Client: The site I want to bind on a plasmid stabilization protein from the Microgenomates group mixes arginines and lysines with small and nonpolar residues. How can a minibinder bury surface there while accommodating so much charge?

The target, possibly one domain of the protein, is: MAYKIAYHRRVDKFFAHATQKERERIIKHIETIAQNPFTSYTNLSVLTGTLNGFRLRVGNIRVVYELDTKNQIIYVAKINHRGSIYTR

My starting binder is: QLSPAYLARLKRLVWRAFVEVDSDRAADRVRRAFIRIVREAERDGLSLDEAVRRLERTLRRIVREANQ

This is the structural model for those sequences.
Amino acid sequence: MAYKIAYHRRVDKFFAHATQKERERIIKHIETIAQNPFTSYTNLSVLTGTLNGFRLRVGNIRVVYELDTKNQIIYVAKINHRGSIYTR
Amino acid sequence: QLSPAYLARLKRLVWRAFVEVDSDRAADRVRRAFIRIVREAERDGLSLDEAVRRLERTLRRIVREANQ
Repeated sequence: MAYKIAYHRRVDKFFAHATQKERERIIKHIETIAQNPFTSYTNLSVLTGTLNGFRLRVGNIRVVYELDTKNQIIYVAKINHRGSIYTR
Repeated sequence: QLSPAYLARLKRLVWRAFVEVDSDRAADRVRRAFIRIVREAERDGLSLDEAVRRLERTLRRIVREANQ
């Protein structure tokens, strides 16, 4: 059974300023994980010291999320560019 | 040996710090801070309150420095 996906309000702000192509790419990766959240993925790592925290890499973008295994939800807490936005 | 409840409290702090940092270097510092506090807590028999205080202090510093 696929996990449901919930986005924190700060993620909605990120998506509002992202291009449609960038948004679709990120969402597609998250949806793939939701179908099989315990499968090993090359671009996915566990956040040591958390209960169920993960970091997903999509190109230069980082997605930080947490699994709620009881309710089968992926909570996407943050999305940002790698190492902040430097010029230039 | 730290109880599951003890560890769960520390892990919530670590999770919040991971959400607040944007770089791999800062995330690695957060990870190391968790490992260190667990070792100190086991070695010195720290109460949960003292472990939380130490970990929060360290995590707050890491987040502050990462946001420089």

Consultant: Burying a charged or polar group costs it water, so it usually needs a partner in return. All structures and binding outcomes here are computed, not measured. Each candidate is compared with the parent, the best design so far.

Client: What do W15Y and S23Q do to the binder?

Consultant: Predicted binding is greatly reduced, and the candidate cannot be placed reliably. In the parent, W15 lies against target T50, G53, V64, Y65, E66 and A77, while S23 has no lasting contact. Burying tyrosine's hydroxyl may be costly, but the substitutions are not separated.

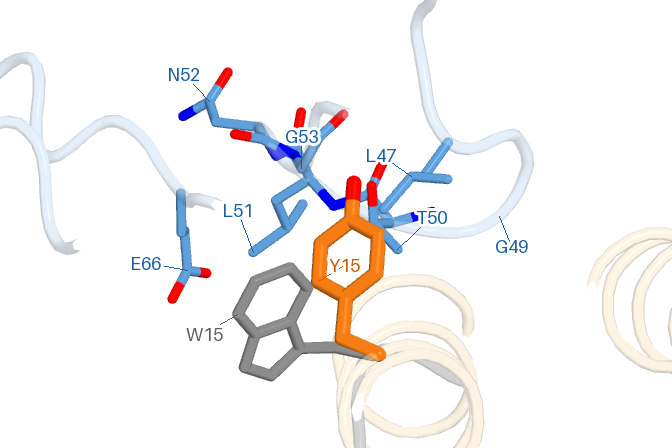
W15Y is overlaid on the parent's pose near target T50, L51, G53 and E66, with the old side chain gray, the new one orange and target residues blue. In every panel, a dashed line is a polar contact in that particular model; the discussion ignores those that don't recur across predictions.

Client: And V14T with W15F?

Consultant: Computed binding goes up, making this the parent. T14 rests on target G49 as valine did, and F15 keeps tryptophan's partners while adding target L47. A compact, nonpolar ring plausibly suits that patch, though either substitution could be responsible.

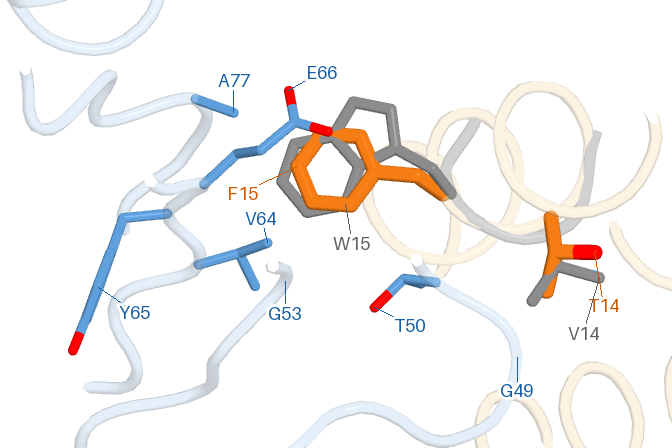
W15F and V14T are shown with target G49, T50, G53, V64 and Y65.

Client: What about V21W, in the loop after the first helix?

Consultant: It is computed to be strongly unfavorable. Valine grazed target K78, whereas tryptophan grazes target Y86, and binder D22 loses its salt bridge to K78. The bulky ring may disturb the loop.

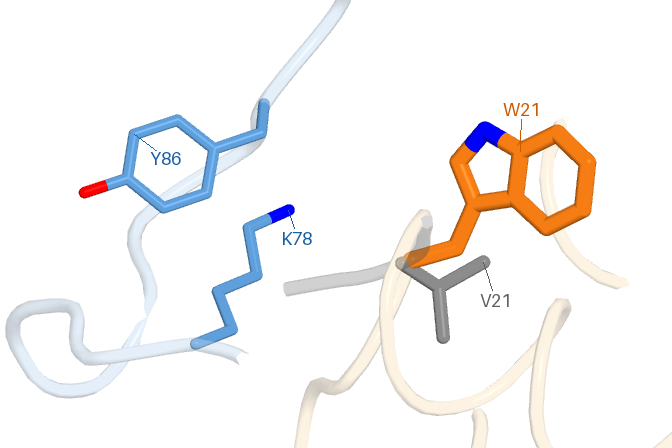
V21W is shown with target K78 and Y86.

Client: How do F15M and N67L fare?

Consultant: Computed binding goes down sharply. Methionine reaches target L51, G53 and E66 but misses most of the ring's patch. The binder shifts, breaking the salt bridge from its R12 to target E66. Position 67 stays clear of the target, so I suspect the missing ring.

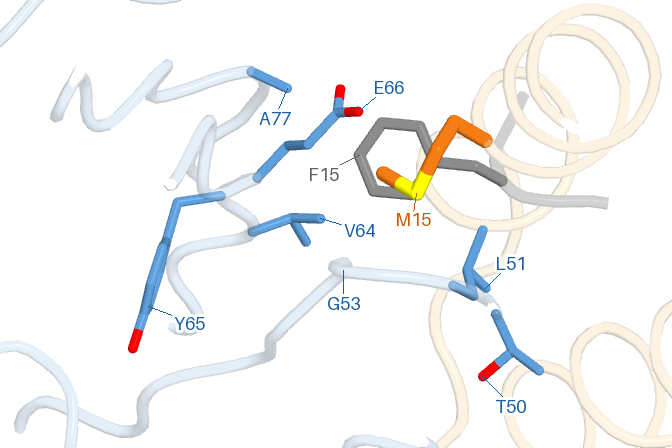
F15M is shown with target L51, G53, V64 and E66.

Client: Suppose I make R12M and Q68Y?

Consultant: Predicted binding is reduced. Methionine cannot replace arginine's salt bridge to target E66 and finds no other steady partner. Neither residue at binder position 68 engages the target, which points toward the lost charge pair.

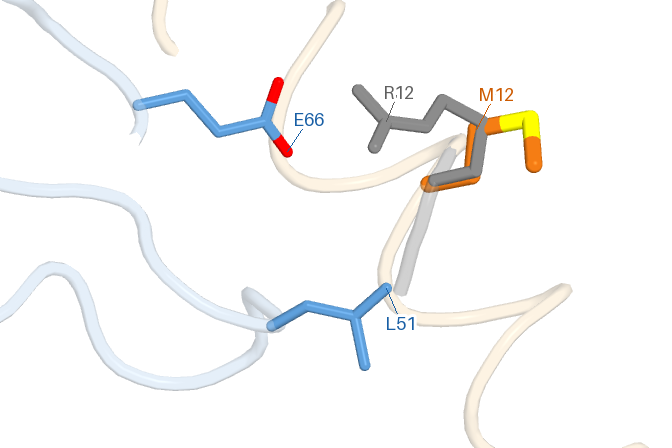
R12M is shown with target L51 and E66.

Client: And R12F alone?

Consultant: That substitution is computed to be unfavorable. The bridge to target E66 disappears, and the ring gains no contact in exchange. This isolates position 12 and suggests that its positive charge matters.

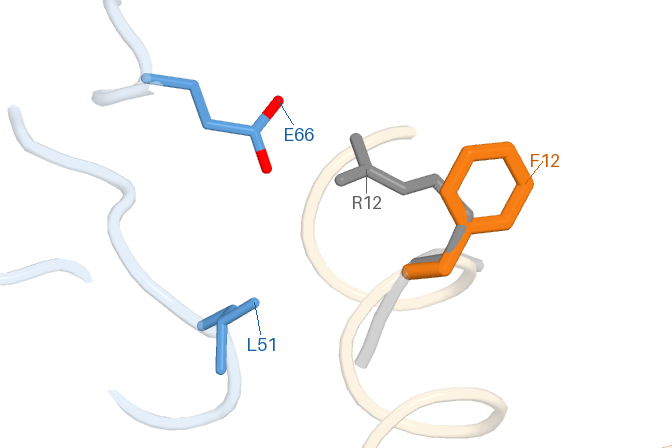
R12F is shown with target L51 and E66.

Client: What happens with F15I and E20M?

Consultant: Computed binding goes far down, leaving no dependable model of the complex. Binder E20 only brushed target K78, while F15 covered the broad patch around target V64. Branched isoleucine may be a poor replacement for a flat ring, though E20M could contribute.

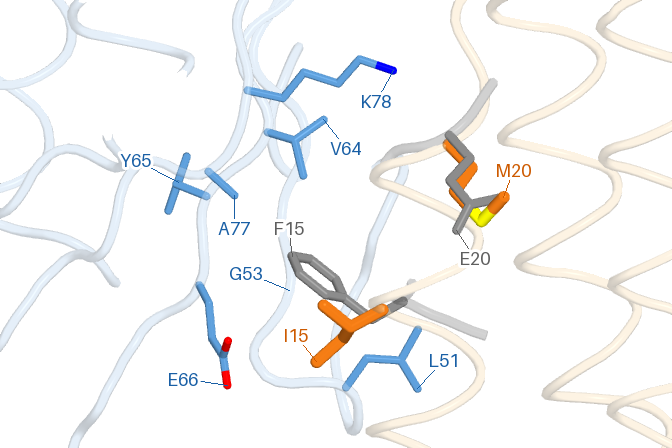
F15I and E20M are shown with target G53, V64, A77 and K78.

Client: What about R31D, in the second helix?

Consultant: Predicted binding is reduced by a large margin. Aspartate touches target T48 as arginine did, but binder D22 loses its hydrogen bond to target N80. The charge reversal may act indirectly; the local contacts don't explain so large a drop.

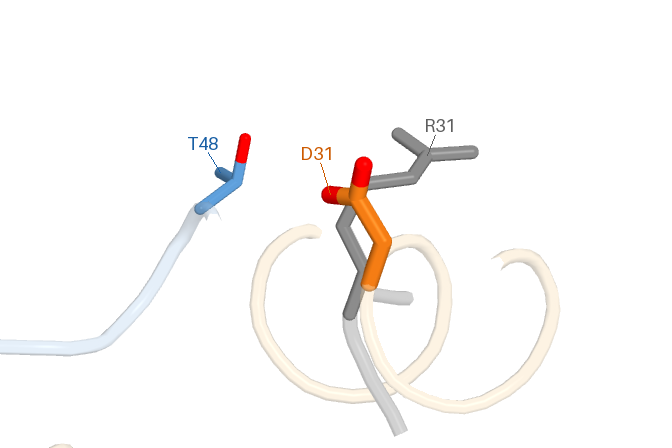
R31D is shown with target T48.

Client: How about D24L with A66V?

Consultant: The pair is computed to be unfavorable. Binder D24 formed a salt bridge with target R55, which leucine merely skims, and binder position 66 stays off the interface. Losing that bridge without compensation is the likely cost in this parent.

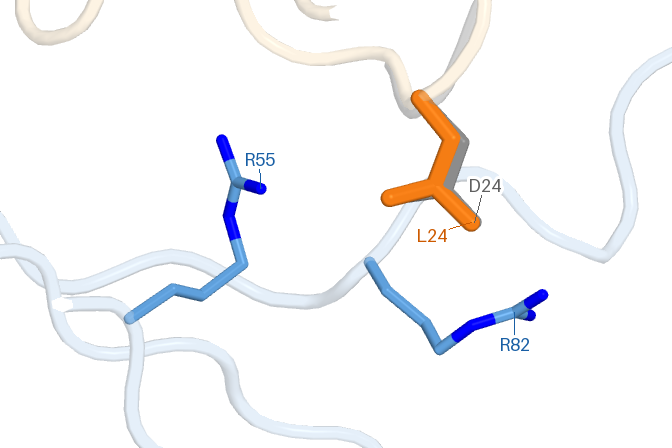
D24L is shown with target R55 and R82.

Client: What does F18Y do?

Consultant: Predicted binding is improved, and the substitution carries forward. The ring keeps its contacts with target L47 and T50, and the residue now reaches target T48, hydrogen bonding to its backbone. The added hydroxyl apparently finds a partner without sacrificing any packing.

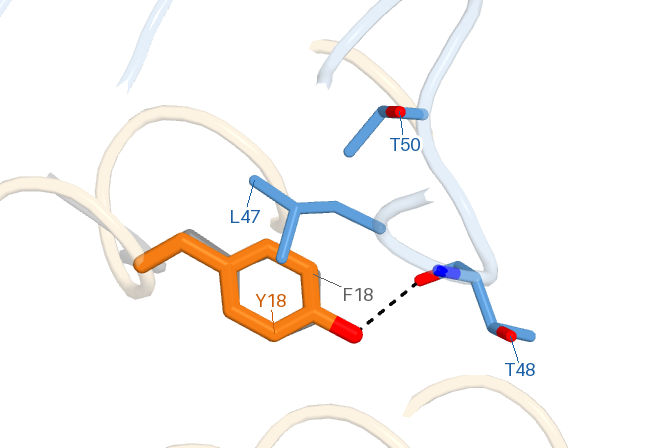
F18Y is shown with target L47, T48 and T50.

Client: And K11R with Y18L?

Consultant: Together they are computed to be highly unfavorable, and the binder's placement becomes uncertain. In the parent, K11 lies along target G49, T50 and L51. Leucine offers neither the ring nor the hydroxyl of Y18, a plausible cause, but I cannot exclude K11R.

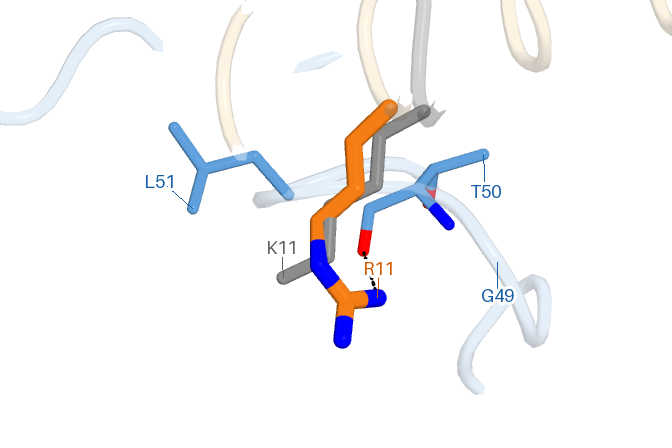
K11R is shown with target G49, T50 and L51.

Client: What about I35L?

Consultant: Predicted binding is essentially unchanged, so the parent stays. Both isomers lean on target T48, and that contact seems indifferent to where the side chain branches.

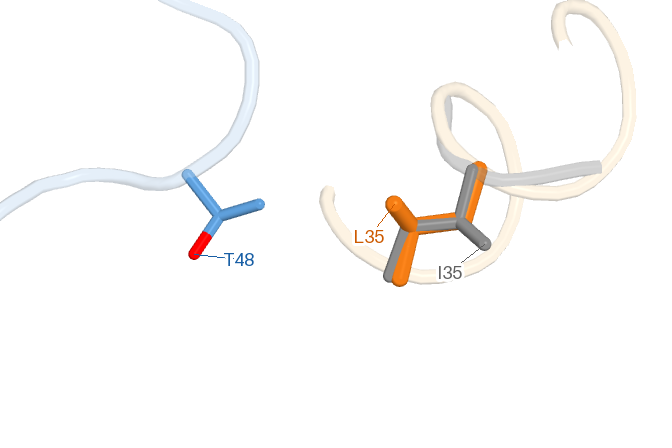
I35L is shown with target T48.

Client: And F34Y?

Consultant: Computed binding holds about level, so F34 remains. Either ring covers target G49, and this hydroxyl, unlike that of binder Y18, gains no hydrogen bond to the target.

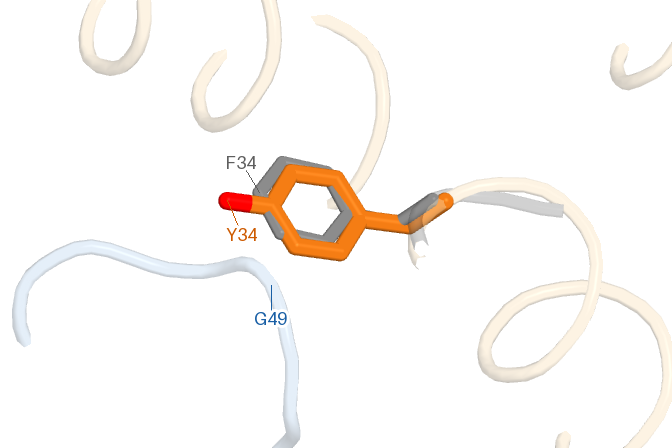
F34Y is shown with target G49.

Client: What comes of D24Y with A27E?

Consultant: The combination is computed to be favorable and becomes the parent. Y24 gives up aspartate's salt bridge but lies against target R55, R57, R62 and R82. Where alanine hardly reached R55, E27 forms salt bridges with R55 and R62. Backbone-mediated hydrogen bonds also appear, from binder Y18 and V21 to target R62 and from binder D22 to target N80. Glutamate may take over the charge pairing while the ring lies against the arginines.

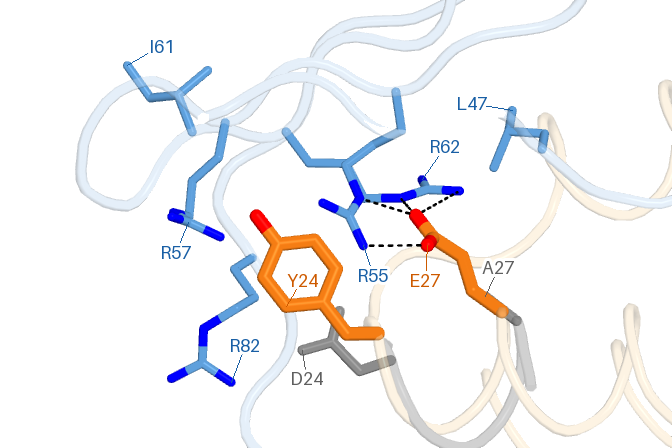
D24Y and A27E are shown with target R55, R57, R62 and R82.

Client: How do E20Q and F34N compare?

Consultant: Predicted binding is about unchanged, and neither is kept. Q20 brushes target K78 as glutamate did, and N34 retains only a faint contact with target G49. Binder E27 also loses its packing against target R62. The ring at 34 appears dispensable.

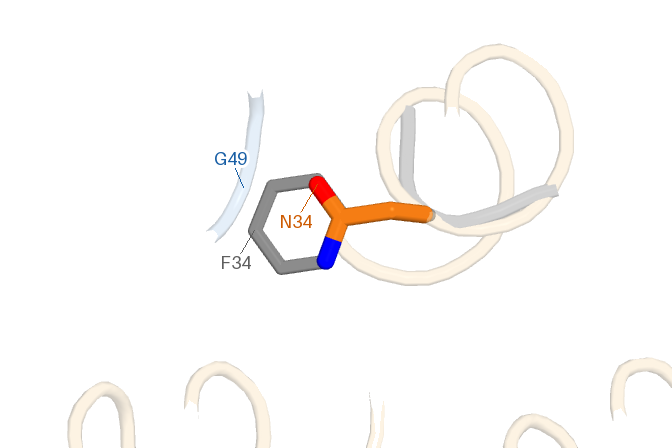
F34N is shown with target G49.

Client: What about Y24E?

Consultant: Computed binding hardly moves, so tyrosine stays. Glutamate trades the ring's broad packing for salt bridges with target R55, R57 and R82. These arginines seem to accept either kind of partner.

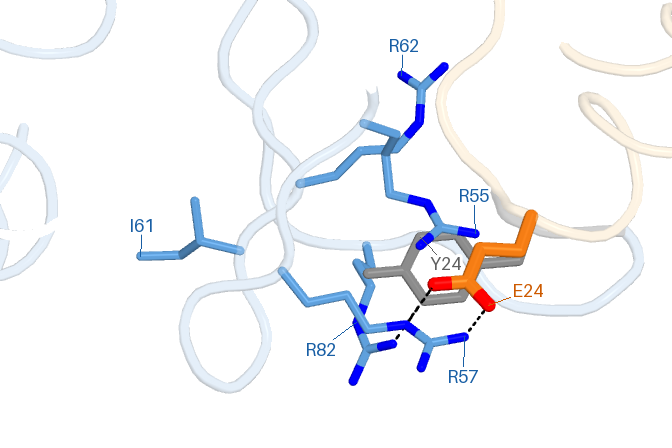
Y24E is shown with target R55, R57, R62 and R82.

Client: And F15W with Y24V?

Consultant: Predicted binding is much the same, and the parent stands. W15 covers the same target patch as phenylalanine, V24 only skirts target R55 and R57, and binder I35 leaves target T48. Unless the substitutions offset each other, either ring serves at 15, and position 24 is forgiving once E27 is present.

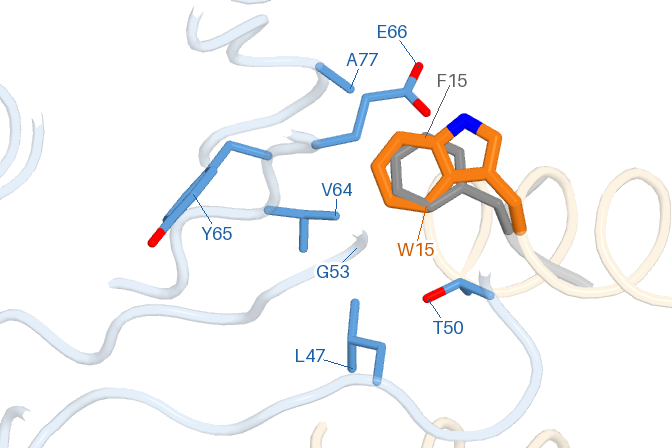
F15W is shown with target T50, G53, V64, Y65 and A77.

Client: What do T14S and E27Q do?

Consultant: Computed binding goes down. Serine has less contact with target G49, and glutamine replaces the salt bridges to target R55 and R62 with a hydrogen bond to R55. Backbone-mediated bonds from binder Y18 and V21 to R62, and from V21 to target K78, also vanish. The lost charge is the likelier cause, though it is not isolated.

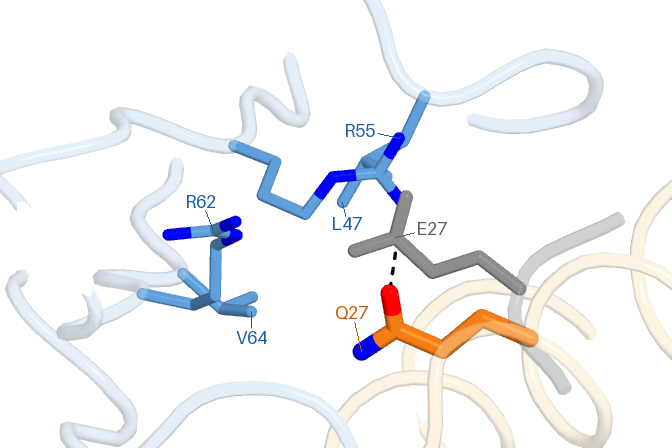
E27Q is shown with target R55 and R62.

Client: What about K11F with R31S?

Consultant: Predicted binding is effectively unchanged, so neither is adopted. F11 adds target L51 to lysine's contacts with G49 and T50, S31 nearly lets go of target T48, and binder Y24 gains a hydrogen bond to target R57. Arginine at 31 thus looks nonessential, and the earlier penalty may reflect aspartate itself.

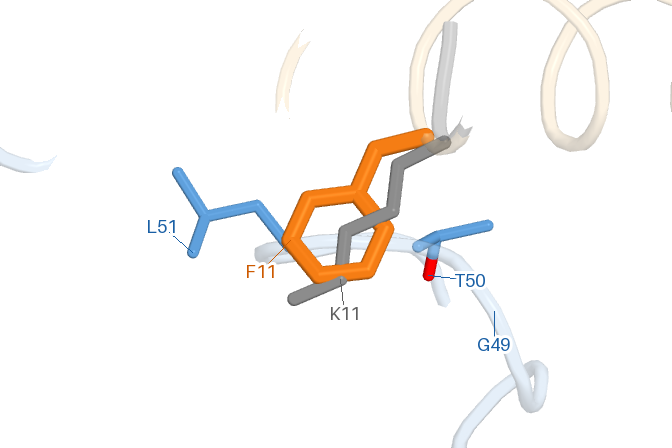
K11F is shown with target G49, T50 and L51.

Client: Which design comes out best?

Consultant: The one carrying V14T, W15F, F18Y, D24Y and A27E. Its predicted binding is greatly improved over the start, with a confidently modelled interface.

Its sequence is: QLSPAYLARLKRLTFRAYVEVDSYRAEDRVRRAFIRIVREAERDGLSLDEAVRRLERTLRRIVREANQ

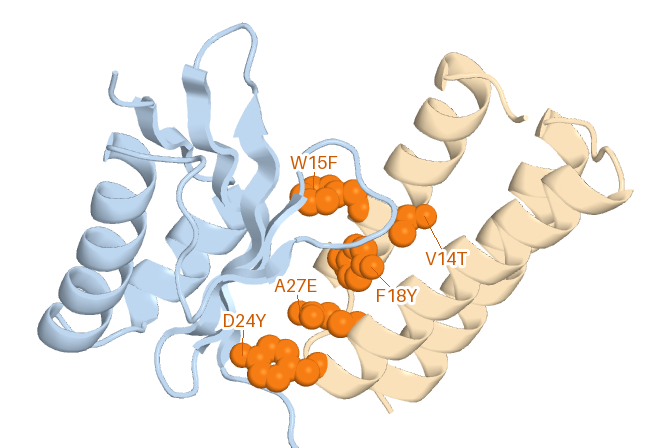
The final complex shows the target in pale blue and the binder in pale orange, with side chains that differ from the start as orange spheres.

Client: So what does this target want from a binder?

Consultant: The predictions favor phenylalanine or tryptophan at binder position 15, over the patch around target G53, V64 and A77, and tyrosine at 18, bonding to the backbone of target T48. They favor complementary charges around those rings: arginine at 12 for target E66, and glutamate at 27 for target R55 and R62. With E27 present, position 24 accepts tyrosine, glutamate and apparently valine. Binder D22 ties the loop to target N80 and G83, while positions 11, 34 and 35 allow some variation.

The predictions disfavor tryptophan at 21, aspartate at 31 and a nonpolar residue at 12. On evidence from paired substitutions only, they also argue against tyrosine, methionine or isoleucine at 15, leucine at 18, and removing the charge at 27.